Interviewer: The target is an acylphosphatase from Micrococcales.

Target sequence: MIRQRVIVHGRVQAVGFRYSALLEAKRLGVAGWIRNRSDGAVEAEIEGDESSVDAMLGWLDDGPPGADVTSISTTDLEPTGERGFRVTG

Starting nanobody, numbered sequentially along the chain: EVQLLESGGGLVQPGGSLRLSCAASGFIFGYFSMSWVRQAPGKGPEWVSGISNNGDKIYYADSVKGRFTISRDNSKNTLYLQMNSLRAEDTAVYYCARESKISIEGGKTYRGQGTLVTVSS

This is the structural model for those sequences.
Amino acid sequence: MIRQRVIVHGRVQAVGFRYSALLEAKRLGVAGWIRNRSDGAVEAEIEGDESSVDAMLGWLDDGPPGADVTSISTTDLEPTGERGFRVTG
Amino acid sequence: EVQLLESGGGLVQPGGSLRLSCAASGFIFGYFSMSWVRQAPGKGPEWVSGISNNGDKIYYADSVKGRFTISRDNSKNTLYLQMNSLRAEDTAVYYCARESKISIEGGKTYRGQGTLVTVSS
């Protein structure tokens, strides 16, 4: 189990990013949360096994149709045992 | 462990065609953008083409537009590069790469060992 904080930069708000991420997180069994930031970025924390978190990061790199991801930053966190994935803002 | 294995390289005459394949394993292939990068002898690496995770976005370097076609088959975990109208300047080792927009500190770049393409009379 690993956990990461993720900041997604680009044209990533108002393109269905958070809803699409919710669907993919559920498919992958990834827990955590996602929100829009006031600076225009999308912020998430994602937790799961190494292969599921790796795949979720791969998806975040492209985003949904209409998104234009320019870069991603990540920070390693300690896993919390959180279950489920939710949109928080 | 992420593994990428390129194949299909060889010797071809100018104007000829080759199809490169890249077999992927150790990760969920369909979640990742992929690319081809080539390196000619004594030169730095040159990005050739890229394709998004589901194949809906495709990009080419100007030097190969109209001649090369990138594609993927996610059910077979395979990336392809169809190379037509080959020229001497296309001679290089071609590498399959898994793309990442994650910063170097947080990300890893994965590419295979490459396949040699030689275009010569």
């Amino acid at each position: 189990m690993i956990r990461q904080r993720v900041i997604v930069h680009g044209r990533v708000q108002a393109v269905g990013f958070r809803y699409s991420a919710l669907l993919e997180a559920k498919r992958l069994g990834v827990a955590g949360w996602i929100r829009n930031r006031s600076d225009g970025a999308v912020e998430a924390e994602i937790e799961g096994d190494e292969s599921s978190v790796d795949a979720m990061l791969g998806w975040l790199d492209d985003g949904p149709p209409g998104a234009d991801v320019t870069s991603i930053s990540t920070t390693d966190l300690e896993p919390t045992g959180e279950r489920g994935f939710r949109v928080t803002g | 462990e992420v593994q990428l294995l390129e194949s299909g390289g060889g010797l071809v005459q100018p104007g000829g065609s080759l199809r490169l394949s890249c077999a992927a394993s150790g990760f969920i292939f369909g979640y990742f953008s992929m690319s081809w990068v080539r390196q000619a002898p004594g030169k730095g690496p040159e990005w050739v083409s890229g394709i998004s995770n589901n194949g809906d976005k495709i990009y080419y370097a100007d030097s190969v537009k109209g001649r090369f076609t990138i594609s993927r088959d996610n059910s077979k975990n395979t990336l392809y590069l169809q190379m037509n109208s080959l020229r001497a300047e296309d001679t290089a080792v071609y590498y399959c790469a898994r793309e990442s927009k994650i910063s170097i500190e947080g990300g890893k770049t994965y590419r295979g060992q490459g396949t040699l393409v030689t275009v010569s009379s």

Designer: All structures and binding effects here are computed predictions that only experiments could confirm.

Interviewer: The first trial is F27H, in the binder's CDR1. What happens?

Designer: F27 only grazes target D54, yet the mutation is predicted to weaken binding greatly. H27 makes no lasting target contact. So small a contact hardly explains the loss, though the phenylalanine may support the loop's shape.

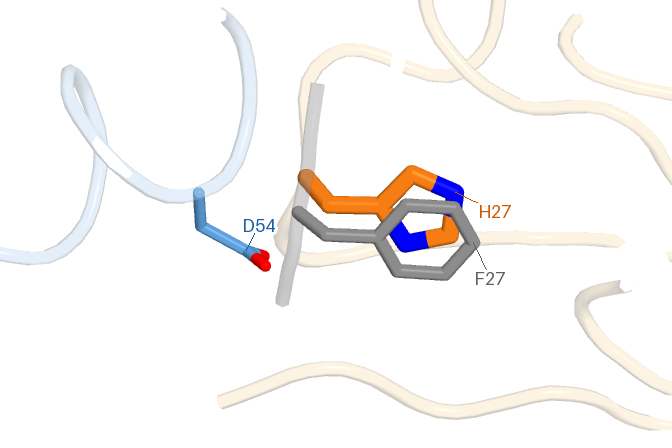
Binder mutation F27H near target D54, with the old side chain gray, the new one orange and target residues blue. The close-ups each come from a single predicted structure, whose polar contacts are dashed; only those that persist from model to model count as bonds in the text.

Interviewer: What about S100E, in CDR3?

Designer: S100 lightly brushes target D61. Predicted affinity falls sharply, and the variant has no reliably modelled binding position. A longer, negatively charged side chain may crowd the site and repel the aspartate.

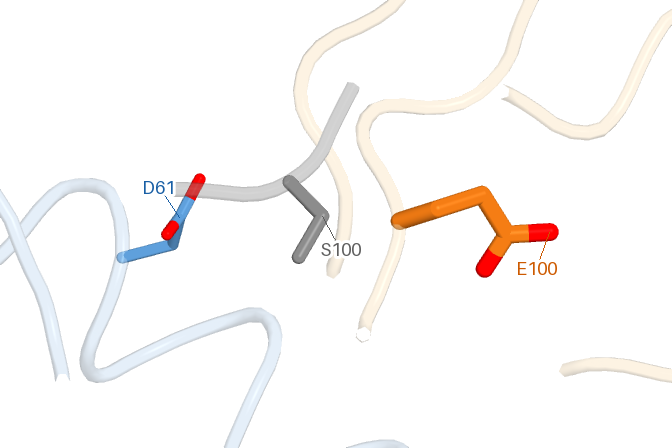
S100E overlaid on the parent's pose, beside target D61.

Interviewer: And I102T, in the same loop?

Designer: I102 rests against target L57, I72 and T74. Computed binding goes down steeply, and no convincing complex emerges. Threonine is smaller and more polar, so it probably covers this largely hydrophobic patch poorly.

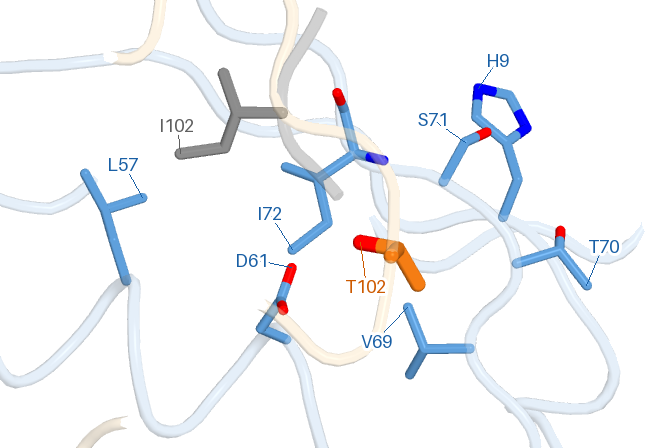
I102T overlaid on the parent's pose, with target residues including L57, V69 and I72.

Interviewer: How does E105P fare?

Designer: E105, also in CDR3, has no stable contact with the target. Predicted affinity increases, so E105P enters the parent sequence. The proline makes no stable contact either, but binder K101 and S103 gain hydrogen bonds to the backbones of target V69 and I72, respectively, while K101 loses its packing against T70. Proline may steady the loop, and removing a negative charge may suit this acidic surface.

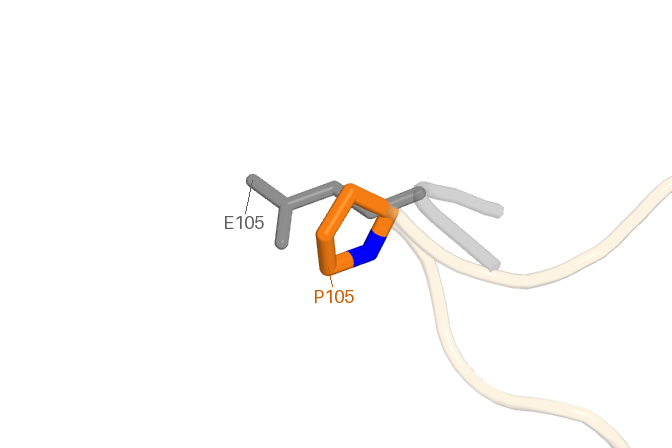
E105P, with no target residue near enough to be drawn.

Interviewer: Back in CDR1, what does F32H do?

Designer: F32 lies against target D54, A55 and G58, on a helix. The mutation is predicted to strengthen binding and is carried forward alongside E105P. H32 gives up the A55 contact, stays against D54 and G58, and adds a hydrogen bond to D54. A polar ring probably suits the neighbouring carboxylate better than a purely hydrophobic one.

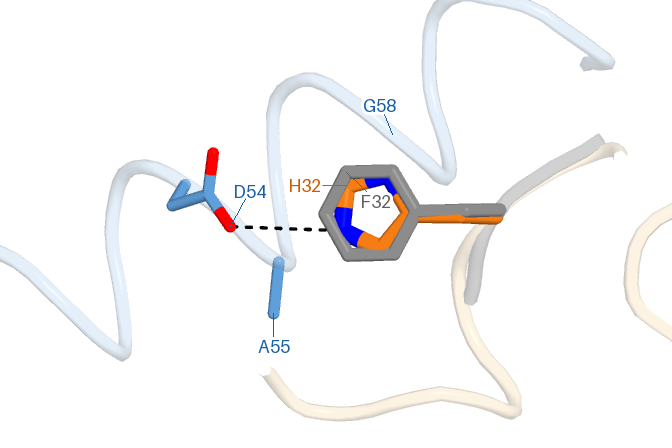
F32H with target D54, A55 and G58.

Interviewer: What happens with K101L, in CDR3?

Designer: The K101 side chain lies along target D61 and V69 and hydrogen-bonds to their backbones, while its own backbone bonds to D61 and the backbone of I72. With leucine, predicted affinity decreases greatly, and the binder cannot be placed with confidence. Leucine's branched side chain has no hydrogen-bond donor, which may be why it cannot stand in for lysine.

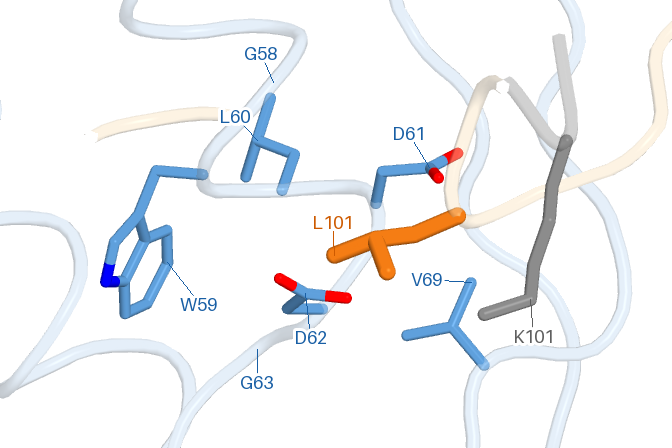
K101L overlaid on the parent's pose, with target residues including D61, D62 and V69.

Interviewer: And N53R, in CDR2?

Designer: N53 touches target D62 and hydrogen-bonds to it through its own backbone. Predicted affinity is essentially unchanged, so the parent sequence keeps asparagine. R53 forms a salt bridge with target D62, contacts W59 and bonds to the backbone of G63. Binder K57 and K101 also gain salt bridges, to target D62 and D61 respectively.

However, binder D56 now sits near the like-charged target D62, binder S33 loses its bond to that residue, and K101 loses its bond to target V69. The gains and losses plausibly cancel.

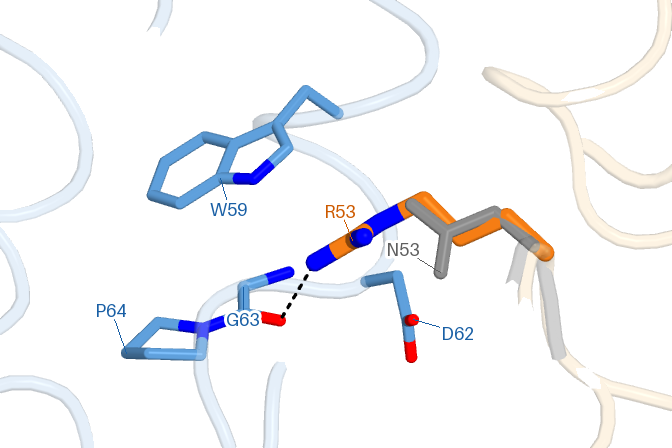
N53R with target W59, D62, G63 and P64.

Interviewer: What does S100N give?

Designer: The serine makes only glancing contact with target D61. Computed binding goes down, and the mutation is set aside. N100 touches D61 just as lightly. Elsewhere, binder K101 trades its bond to target V69 for a salt bridge with D61, while binder K57 and I104 gain contacts with target D62 and T74, respectively. These shifts don't clearly explain the decline, but together with S100E it suggests that a small residue fits best here.

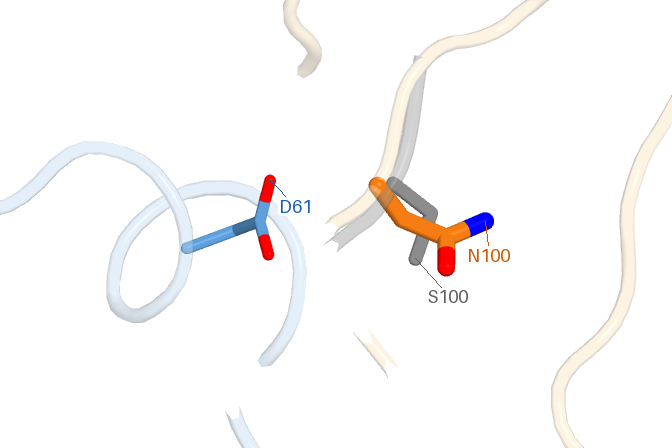
S100N beside target D61.

Interviewer: How about its neighbour, with E99T?

Designer: E99 also just skims target D61. The mutation is predicted to weaken binding substantially. T99 does form a hydrogen bond to D61, but the side chain of binder K101 loses its packing and hydrogen bond there, and binder H32 loses contact with target G58. The new bond seems to come at the expense of a more valuable arrangement.

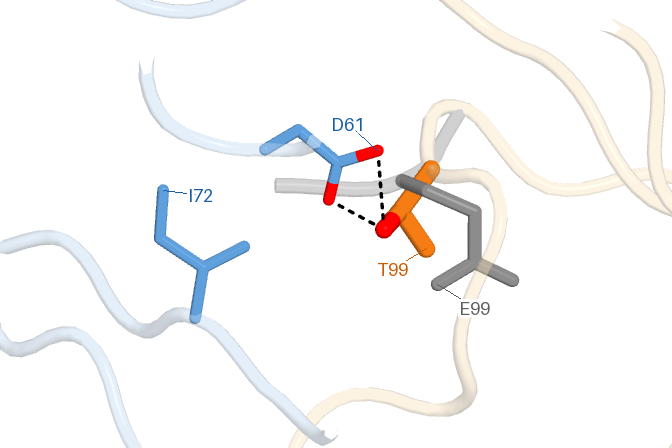
E99T with target D61 and I72, the parent binder overlaid on the variant's pose.

Interviewer: What is the effect of Y31N, in CDR1?

Designer: Y31 nestles against target L28, A55 and W59, hydrogen-bonds to E24, and shares a backbone hydrogen bond with W59. Predicted affinity falls a long way, leaving no dependable model of the complex. Asparagine is probably too short and polar to fill the ring's place or reach E24.

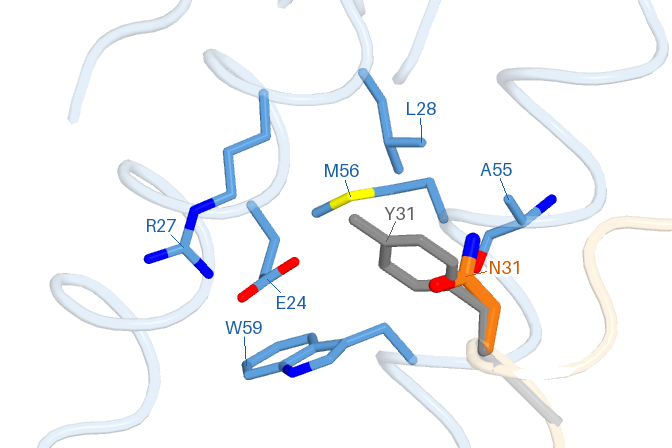
Y31N overlaid on the parent's pose, with target residues including E24, L28, A55 and W59.

Interviewer: And K101N?

Designer: The lysine reaches the backbones of target D61 and V69 while its main chain pairs with I72. Computed binding goes down sharply, and the binder's placement becomes uncertain. Asparagine can donate hydrogen bonds, but it likely lacks the length or charge this site favors.

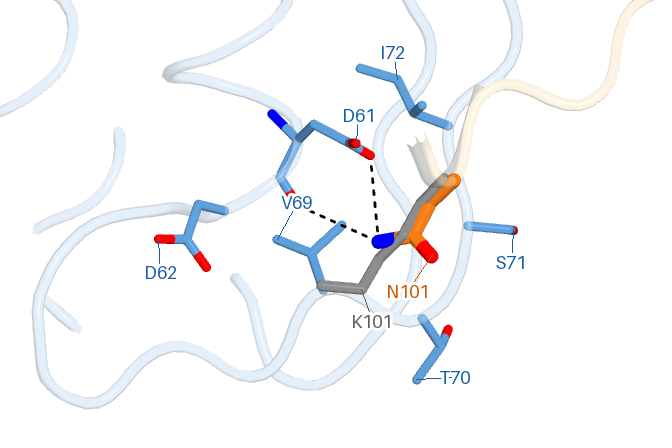
K101N with target residues including D61, V69 and I72.

Interviewer: What about an aromatic ring there, with K101F?

Designer: This again replaces the lysine lying along target D61 and V69. Predicted affinity decreases steeply, with no well-defined bound arrangement. Hydrophobic bulk apparently cannot substitute for a flexible chain ending in a charged amine.

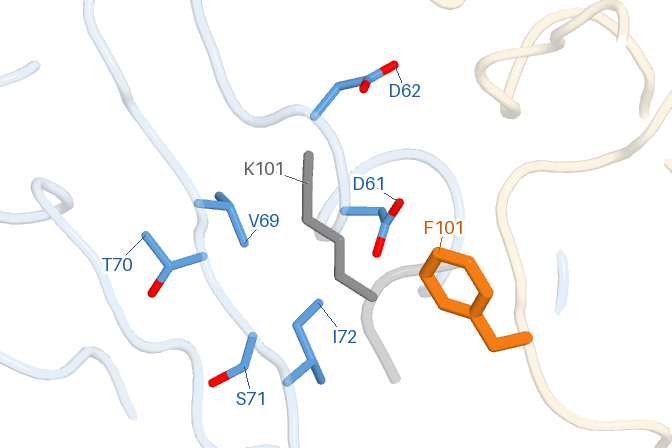
K101F overlaid on the parent's pose, with target residues including D61, V69 and I72.

Interviewer: How does Y31R turn out?

Designer: The tyrosine covers target L28, A55 and W59 and bonds to E24. Arginine is predicted to weaken binding greatly, and no trustworthy complex results. In principle it could pair with E24, but this trial and Y31N both suggest that the aromatic ring's fit is hard to replace with polar or charged groups.

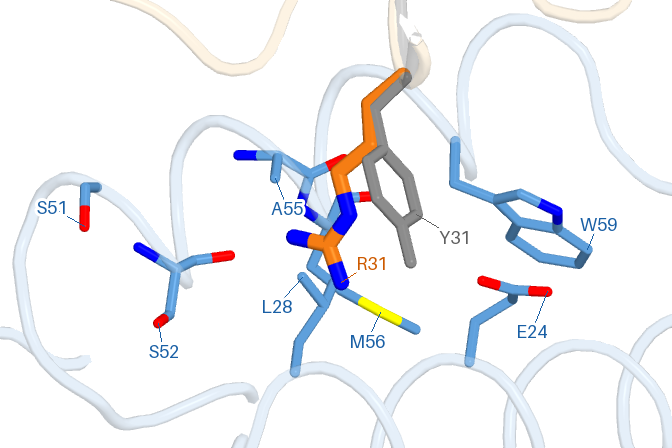
Y31R overlaid on the parent's pose, with target residues including E24, L28, A55 and W59.

Interviewer: What does K101H do?

Designer: It removes the lysine side chain that bonds to target D61 and V69. Predicted affinity falls sharply, and the binding position is unresolved. Histidine is shorter and mostly uncharged at neutral pH. Like leucine, asparagine and phenylalanine, it lacks lysine's combination of reach, flexibility and positive charge, which is the likely common cause.

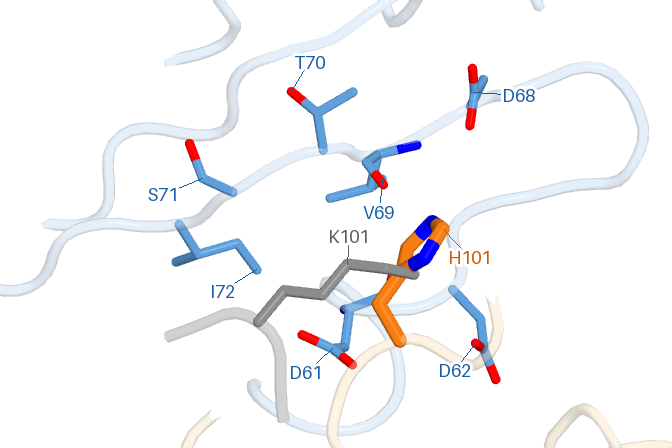
K101H overlaid on the parent's pose, with target residues including D61, D68, V69 and I72.

Interviewer: And I104G, further along CDR3?

Designer: I104 has no persistent target contact. Predicted affinity rises, and I104G joins the parent sequence. G104 itself only brushes target T74, but binder S103 gains a backbone-to-backbone hydrogen bond with T74, and P105 settles against that residue and bonds to it through its own backbone. The side-chain bonds from K101 to target V69 and from S103 to target I72 are lost. Glycine's conformational freedom probably lets the loop follow the target strand further.

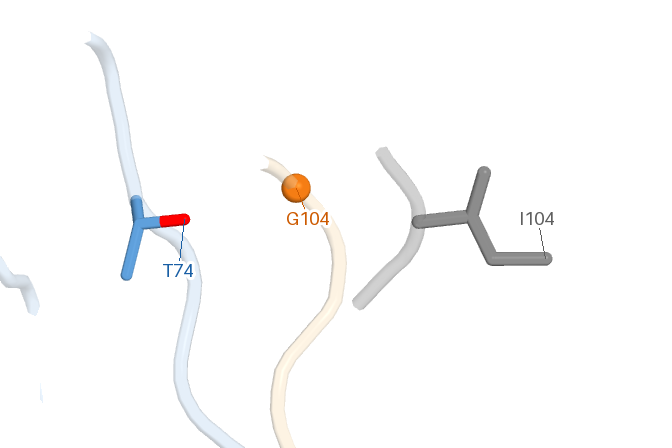
I104G beside target T74.

Interviewer: What happens with R98P, at the base of CDR3?

Designer: R98 forms a salt bridge with target D54. Computed binding goes down greatly, so arginine stays. P98 makes no lasting target contact. Binder I102 also loses its packing against target T74, P105 its hydrogen bond to T74, and binder K57 its bond to the backbone of target A67. Besides removing the charge pair, proline may distort the start of the loop.

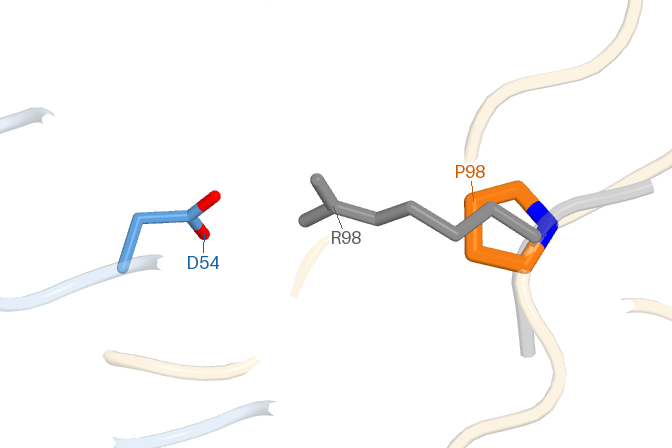
R98P near target D54.

Interviewer: Which design ranks best overall?

Designer: The one carrying E105P, F32H and I104G, whose predicted affinity is far above that of the start.

Its sequence is: EVQLLESGGGLVQPGGSLRLSCAASGFIFGYHSMSWVRQAPGKGPEWVSGISNNGDKIYYADSVKGRFTISRDNSKNTLYLQMNSLRAEDTAVYYCARESKISGPGGKTYRGQGTLVTVSS

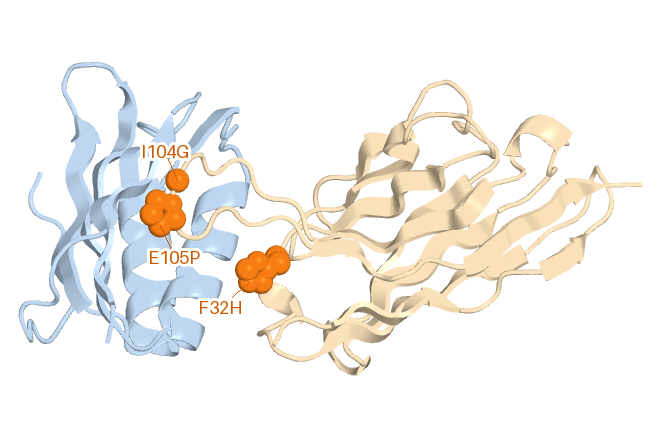
The whole final complex, with the target pale blue, the binder pale orange and the side chains that differ from the start as orange spheres.

Interviewer: So what does this target want from a binder?

Designer: The predictions favor polar partners for its acidic residues and close hydrophobic packing beside them. On the helices, that means an aromatic binder Y31 against target L28, A55 and W59, with its hydroxyl reaching E24. Binder H32 and R98 engage target D54, while binder S33, N53 and K57 hydrogen-bond to target D62.

In CDR3, they favor the long, positive K101 by target D61 and V69, and the hydrophobic I102 against target L57, I72 and T74. The backbones of binder K101 and S103 pair with the target strand at I72 and T74, apparently helped by glycine at binder position 104 and proline at 105.

They argue against enlarging binder S100, making I102 smaller and polar, putting proline at 98, or replacing Y31 or K101. Binder F27 and E99 also look worth keeping despite their faint contacts. An added hydrogen bond or salt bridge need not raise predicted affinity when it disturbs the contacts around it.